# Mutating a minibinder against a BrnT family toxin

The target is a BrnT family toxin: MEFEWNLEKARKNFNKHKVSFQEAATVFNDPLSLTFPDPDHSIGESRYIIIGISSLGQVLVIAHTERRTNIRIISARKATPKERRFYEQETE

The starting minibinder is: SRSDEEIMRDMRRTFRRIVRDGKDPEKVAARIARLGALLVEAGGSKDVRKLYDSMMNVINQILANQ

Predicted complex (target, then binder):
Amino acid sequence: MEFEWNLEKARKNFNKHKVSFQEAATVFNDPLSLTFPDPDHSIGESRYIIIGISSLGQVLVIAHTERRTNIRIISARKATPKERRFYEQETE
Amino acid sequence: SRSDEEIMRDMRRTFRRIVRDGKDPEKVAARIARLGALLVEAGGSKDVRKLYDSMMNVINQILANQ
Repeated sequence: MEFEWNLEKARKNFNKHKVSFQEAATVFNDPLSLTFPDPDHSIGESRYIIIGISSLGQVLVIAHTERRTNIRIISARKATPKERRFYEQETE
Repeated sequence: SRSDEEIMRDMRRTFRRIVRDGKDPEKVAARIARLGALLVEAGGSKDVRKLYDSMMNVINQILANQ
């Protein structure tokens, strides 16, 4: 599993959300992560939202697309309290 | 003895509690021990071992970053 991203988007995302795309990539190792299609943004290619725990112990919400063998990270942020509760309840 | 599915369900609950309570080292240690006991209960199941290894990989990364 390999990751890619636009460096300028990663910089803007970190400035806005304080989450690096390097940290976001670690969420894909979470065996309890939940993935959902994102139909509002799936023009031209399929876009998904994943919620899961990072290597820093933060529950994150990440927008991504899949390209052959790579995952392209588009955005990443900390889950809201409601989203964190959803993650915790859905995996019970 | 319990099925693999029942054991893995218990492992998922235990992992979520580690995520929830990650700042309490005594609770985290007890729950890591619980995961190990569940793996032993599974008696060599390949599916249970795969889940255990995935969970411990994440847990060890979190602990290394504290």

Every structure and every change in binding described here is a computed prediction, not a measurement.

## 1. F15K and I62S

Problem: What happens to the starting design with F15K in helix 1 and I62S in helix 3?

Solution: Predicted binding is much weaker. Binder Phe15 originally rests against target Leu32 and Ile53, and binder Ile62 against target Ile53, Ser55 and Gly57. The candidate has no reliable bound structure. Losing hydrophobic surface is a likely cause, though the two mutations cannot be judged separately.

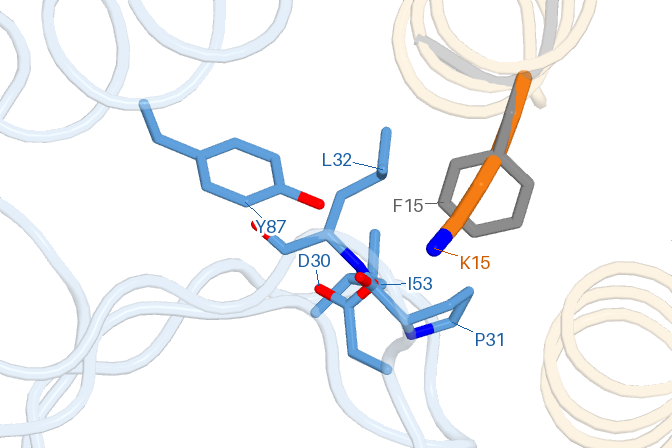
F15K is overlaid on the earlier pose near target Leu32 and Ile53, with the old side chain gray, the new one orange and target residues blue. Dashes in these pictures mark polar contacts in a single prediction; the description keeps to bonds found in a majority of the models.

## 2. V19L and Q61A

Problem: How does the binder fare with V19L in helix 1 and Q61A in helix 3?

Solution: Predicted affinity is lower. Binder Val19 touches target Ile53, and binder Gln61 touches target Ser55. One side chain grows while the other shrinks, but the candidate cannot be placed with confidence, so the cause is unclear.

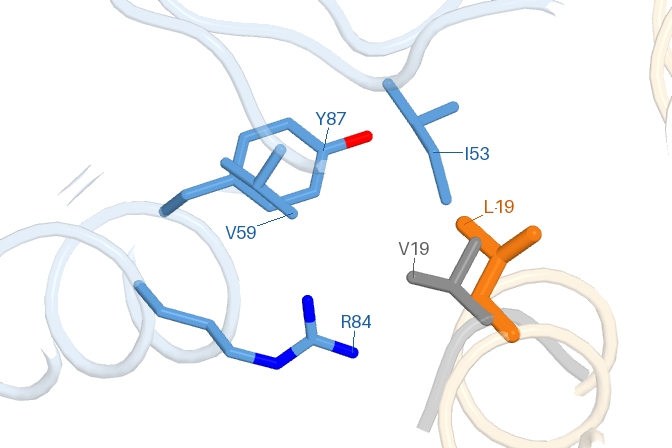
V19L is shown beside target Ile53, Val59 and Tyr87.

## 3. V58H and N65Q

Problem: What follows from pairing V58H with N65Q in helix 3?

Solution: The pair is expected to hurt badly. Binder Val58 lies against target Asn29, while binder Asn65 hydrogen-bonds to the backbone of target Ser55 and touches Leu56. No dependable pose emerges. Histidine may crowd its site, or the longer glutamine may misplace the amide.

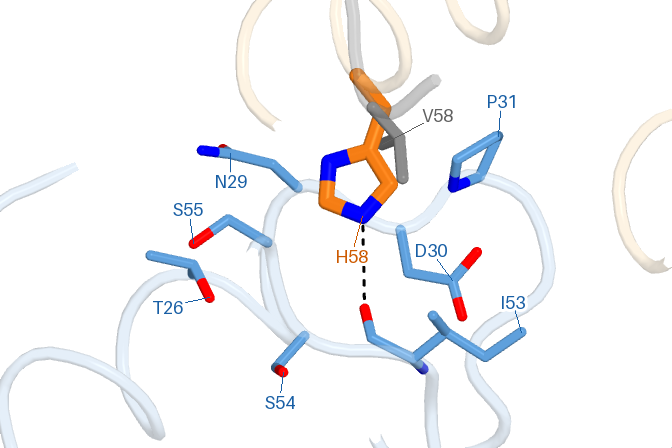
V58H appears near target Asn29, Asp30 and Pro31.

## 4. R12D and V58F

Problem: Do R12D in helix 1 and V58F in helix 3 help or hurt?

Solution: They lower predicted affinity sharply. Binder Arg12 meets target Leu32 and binder Val58 meets target Asn29, but where their replacements sit is uncertain. The reversed charge, the bulky ring or both could be responsible.

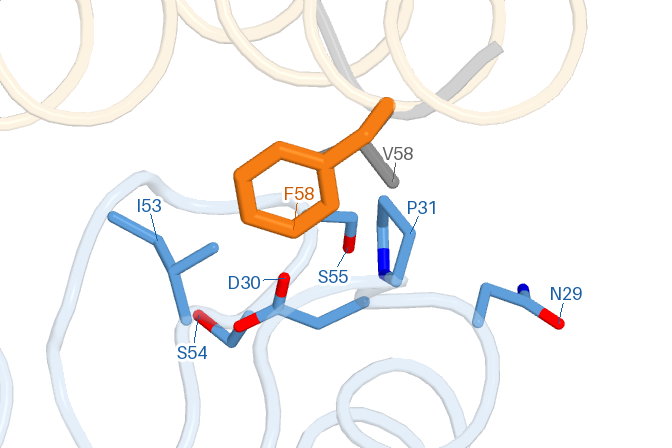
V58F is overlaid on the earlier pose near target Asn29, Pro31 and Ile53.

## 5. R16H and I62Q

Problem: What should we expect from R16H in helix 1 with I62Q in helix 3?

Solution: Modelled binding is far weaker. Binder Arg16 reaches target Leu32, Glu88, Thr91 and Glu92, hydrogen-bonding to Thr91 and the Glu88 backbone. The candidate finds no convincing pose. Histidine probably lacks that reach, and glutamine brings a polar group to where binder Ile62 covers target Ile53.

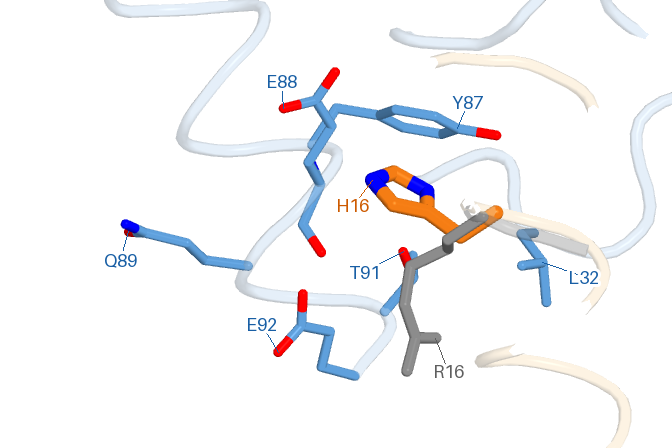
R16H is overlaid on the earlier pose near target Leu32, Glu88 and Thr91.

## 6. R12F

Problem: What does R12F do by itself?

Solution: Predicted affinity drops steeply. Binder Arg12 leans on target Leu32, a seemingly natural partner for phenylalanine, yet the candidate has no trustworthy pose. Perhaps a rigid ring fits poorly where a flexible chain can bend away.

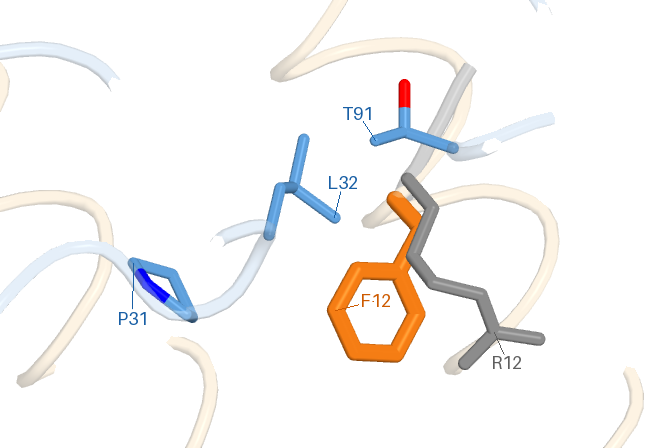
R12F is shown with target Pro31, Leu32 and Thr91.

## 7. S54F

Problem: How does S54F, in helix 3, change the prediction?

Solution: It is expected to hurt greatly. The binder's small Ser54 sits against target Pro31, and with phenylalanine the complex becomes uncertain. There may be too little room for a ring.

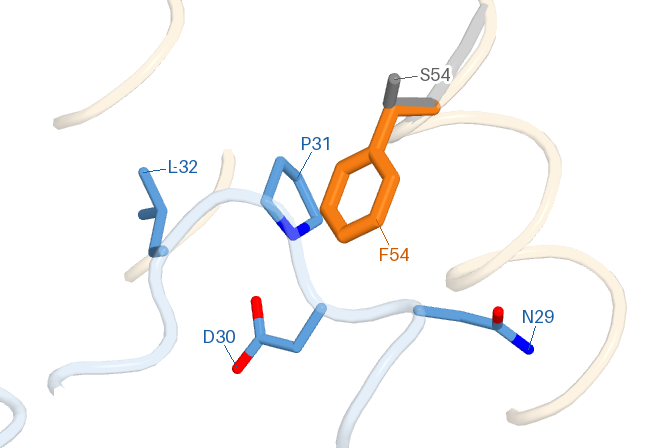
S54F is overlaid on the earlier pose beside target Asn29 and Pro31.

## 8. R13M and N65L

Problem: What comes of R13M in helix 1 together with N65L in helix 3?

Solution: Computed binding weakens considerably, and no pose is reliable. Binder Arg13 has no steady target partner here, whereas binder Asn65 bonds to the backbone of target Ser55. Suspicion falls on N65L, although this pair cannot establish it.

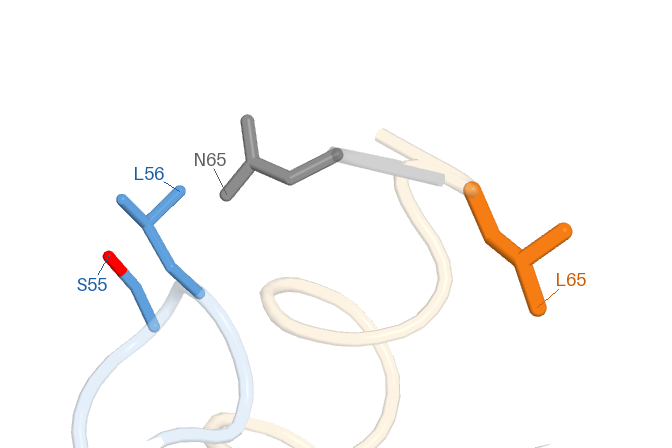
N65L is overlaid on the earlier pose beside target Ser55 and Leu56.

## 9. N65L

Problem: And what if N65L is made alone?

Solution: Predicted affinity is again far lower, so this mutation is enough. Leucine might still touch target Leu56, but its side chain cannot hydrogen-bond to target Ser55. That bond probably matters, though no dependable structure confirms it.

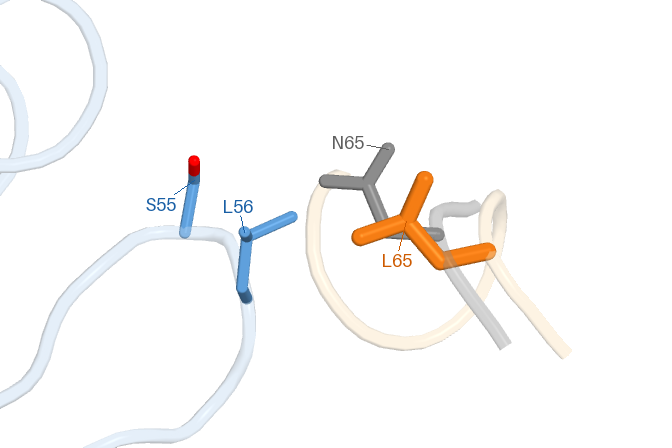
N65L is shown next to target Ser55 and Leu56.

## 10. F15Y

Problem: What is the effect of F15Y in helix 1?

Solution: Predicted binding is much stronger, and this candidate becomes the working design. Binder Phe15 contacts target Leu32 and Ile53; Tyr15 lies against target Asp30, Pro31 and Leu32 and hydrogen-bonds to Asp30. Tyrosine appears to suit this mixed surface, offering a ring to its nonpolar part and a hydroxyl to its polar edge.

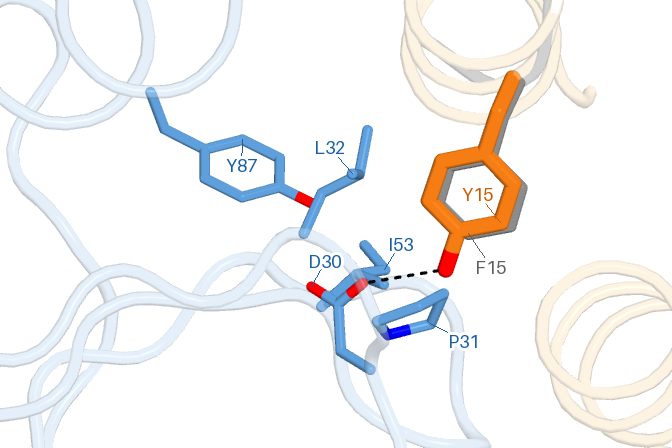
F15Y is shown among target Asp30, Pro31, Leu32 and Ile53.

## 11. I62L

Problem: With binder Tyr15 carried forward, what does I62L do?

Solution: It weakens predicted binding severely. Binder Ile62 fits against target Ile53, Ser55 and Gly57, while the leucine candidate cannot be positioned reliably. The two side chains are hydrophobic isomers, which suggests that the position of the branch matters.

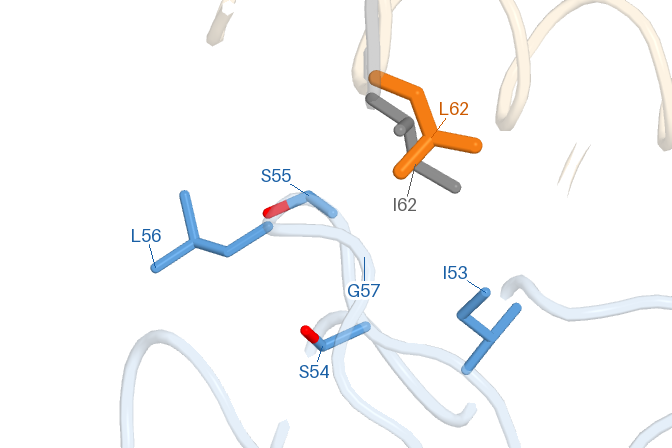
I62L appears beside target Ile53, Ser55 and Gly57.

## 12. G22L and D47E

Problem: How do G22L, in the loop after helix 1, and D47E, in helix 3, fare?

Solution: Predicted affinity is higher, and both join the working design. Neither original residue steadily touches the target. Binder Leu22 now reaches target Gly57, while binder Glu47 still has no target partner. Elsewhere, binder Met55 and Gln61 ease away from target Leu32 and Ser55, respectively. The added loop packing is the likelier cause, but it is not tested alone.

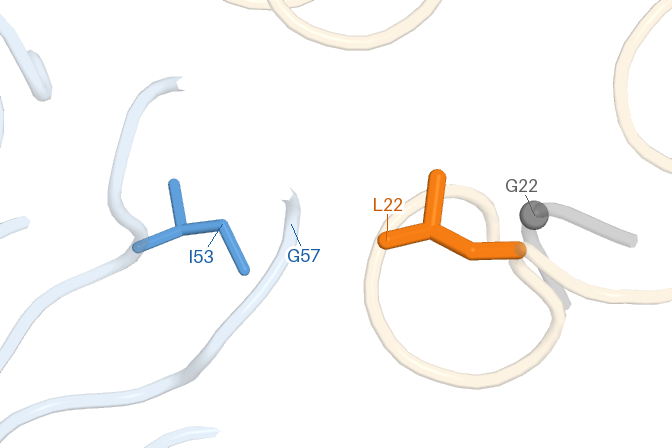
G22L is shown near target Ile53 and Gly57.

## 13. R16N and Q61S

Problem: What happens when the working design takes R16N and Q61S?

Solution: The mutations are expected to hurt a great deal. In the working design, binder Arg16 touches target Leu32, Glu88 and Glu90, bonds to the Gln89 backbone and forms a salt bridge with Glu92. Asn16 reaches only target Glu88, bonding to its backbone. Binder Ser61 contacts target Ser55, which Gln61 only grazes. Losing arginine's length and charge beside an acidic stretch is the more plausible explanation.

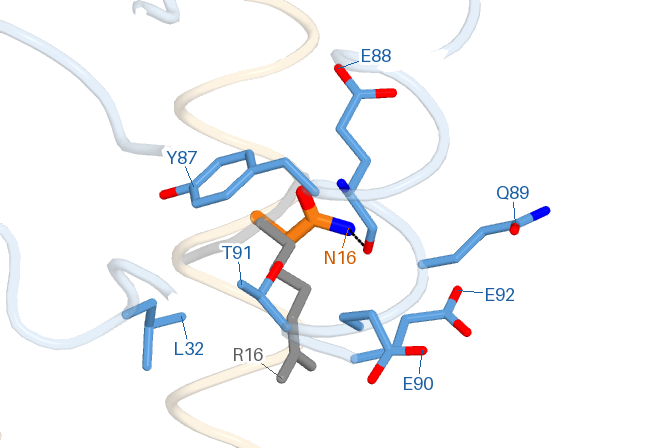
R16N is shown with target Leu32, Glu88, Gln89, Glu90 and Glu92.

## 14. R12A

Problem: How does the working design respond to R12A?

Solution: Predicted binding is about the same, and the mutation is not kept. Binder Ala12 still touches target Leu32, while binder Leu51 and Met55 pick up target Pro31 and Leu32, respectively. Arginine seems dispensable here, so the R12F result more likely reflects the added ring than the lost charge.

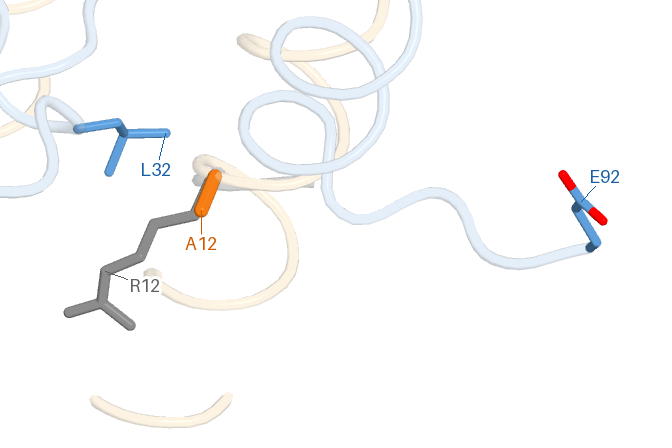
R12A appears near target Leu32 and Glu92.

## 15. Q61A

Problem: What does Q61A do on its own?

Solution: Predicted affinity hardly moves, and the working design stands. Binder Gln61 only brushes target Asn29 and Ser55. Ala61 rests against target Ser55, and binder Arg9 gains contact with target Glu92. The glutamine amide apparently contributes little.

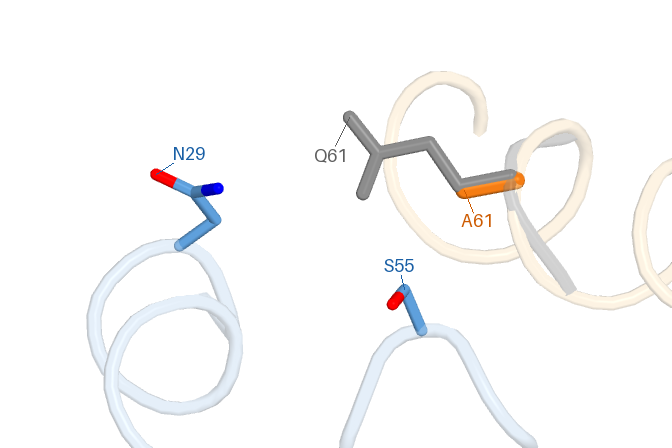
Q61A is shown beside target Asn29 and Ser55.

## 16. R12Y and Y15W

Problem: What results from R12Y and Y15W, both in helix 1?

Solution: Modelled affinity is much lower. Binder Tyr12 keeps the contact with target Leu32. Binder Trp15 also touches it, but leaves target Asp30 and Pro31 and hydrogen-bonds to target Tyr87 instead. That may be a poor exchange, although a ring at binder position 12 is also suspect after R12F.

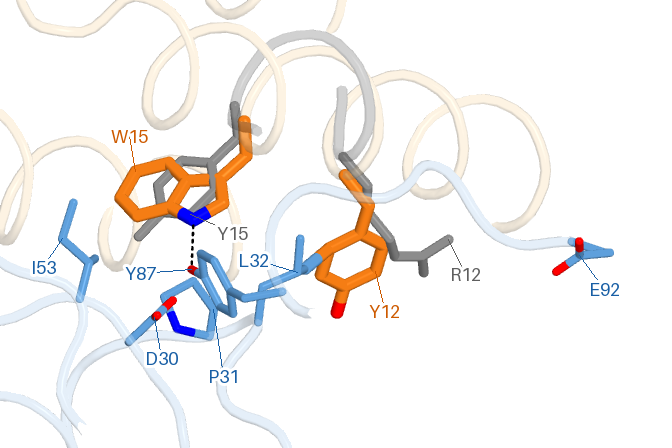
Y15W and R12Y are shown with target Asp30, Pro31, Leu32 and Tyr87.

## 17. S54A and Q61A

Problem: Where does a candidate with S54A and Q61A stand?

Solution: Its predicted binding is essentially unchanged, and neither mutation is kept. Binder Ala54 meets target Pro31 as serine does, and binder Ala61 again meets target Ser55. Small size seems to count for more than the hydroxyl at position 54.

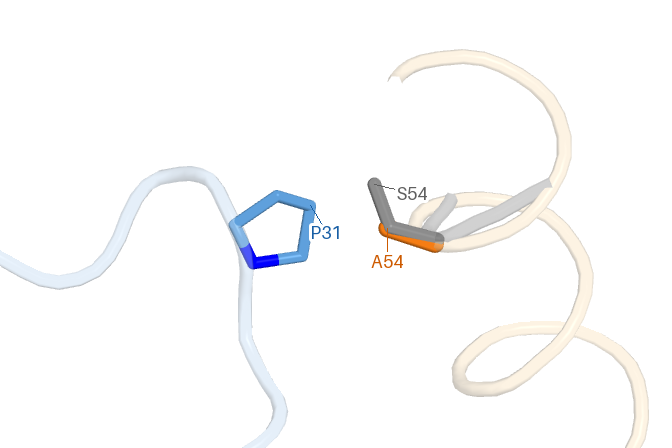
S54A is shown against target Pro31.

## 18. V19L

Problem: What does V19L do alone in the working design?

Solution: Computed affinity stays level, so valine remains. Binder Leu19 keeps target Ile53 and adds Tyr87, but binder Tyr15 and Leu22 lose packing against target Asp30 and Gly57, respectively. These shifts may cancel. V19L and Q61A are each neutral here, so their joint cost in candidate 2 may reflect the pairing or the earlier background.

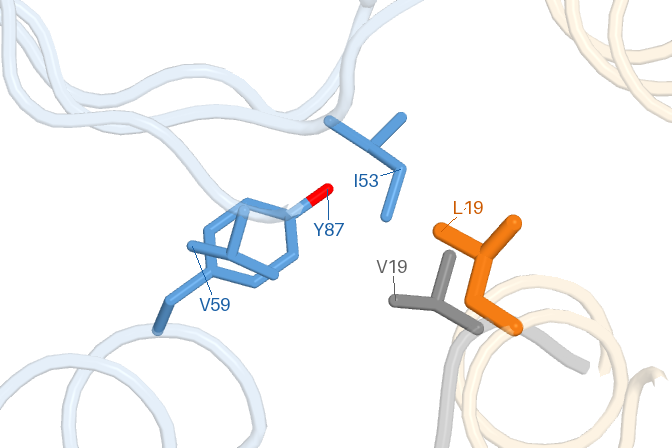
V19L appears among target Ile53, Val59 and Tyr87.

## 19. S54E and M55Q

Problem: What do the neighboring helix 3 mutations S54E and M55Q bring?

Solution: They make predicted binding far weaker. Binder Glu54 still contacts target Pro31, and binder Gln55, like methionine, only skims the target. Binder Tyr15, however, loses its contact with target Pro31. A larger, charged residue at position 54 may disturb this patch, but M55Q could share the blame.

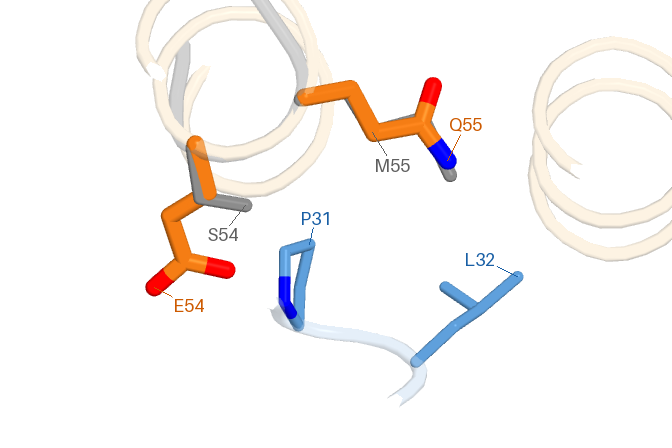
S54E and M55Q are shown near target Pro31 and Leu32.

## What this target wants from a binder

The best design is candidate 12, which carries F15Y, G22L and D47E and has much stronger predicted binding than the start: SRSDEEIMRDMRRTYRRIVRDLKDPEKVAARIARLGALLVEAGGSKEVRKLYDSMMNVINQILANQ

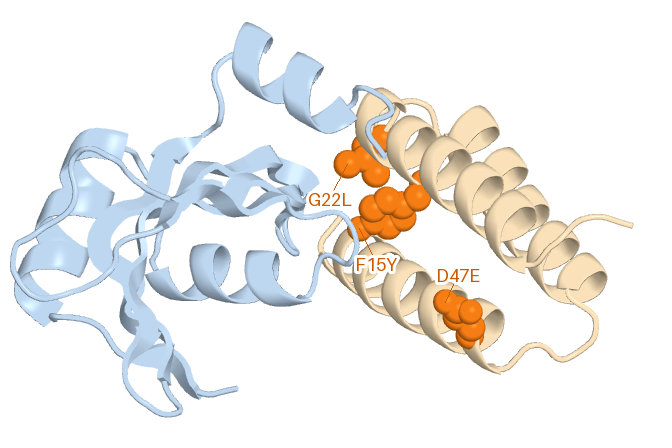
The final complex shows the target in pale blue and the binder in pale orange, with the F15Y, G22L and D47E side chains as orange spheres.

On binder helix 1, the predictions favor Tyr15, which covers target Pro31 and Leu32 while hydrogen-bonding to Asp30. They also favor a long, positive residue at position 16, facing the target's acidic tail, where binder Arg13 pairs with target Glu90 and binder Arg20 touches target Glu88. Binder position 19 accepts valine or leucine in the final background, and leucine at loop position 22 probably adds useful packing.

On helix 3, the predictions favor a small residue at 54, isoleucine at 62, and asparagine at 65 to bond with the backbone of target Ser55. Binder Val58 is prudent to keep, though it is only replaced alongside other mutations. Binder positions 12 and 61 tolerate alanine.

The predictions argue most clearly against phenylalanine at binder positions 12 and 54 and leucine at 62 and 65. Paired mutations also suggest avoiding lysine or tryptophan at 15, shorter side chains at 16, bulky rings at 58 and polar residues at 62.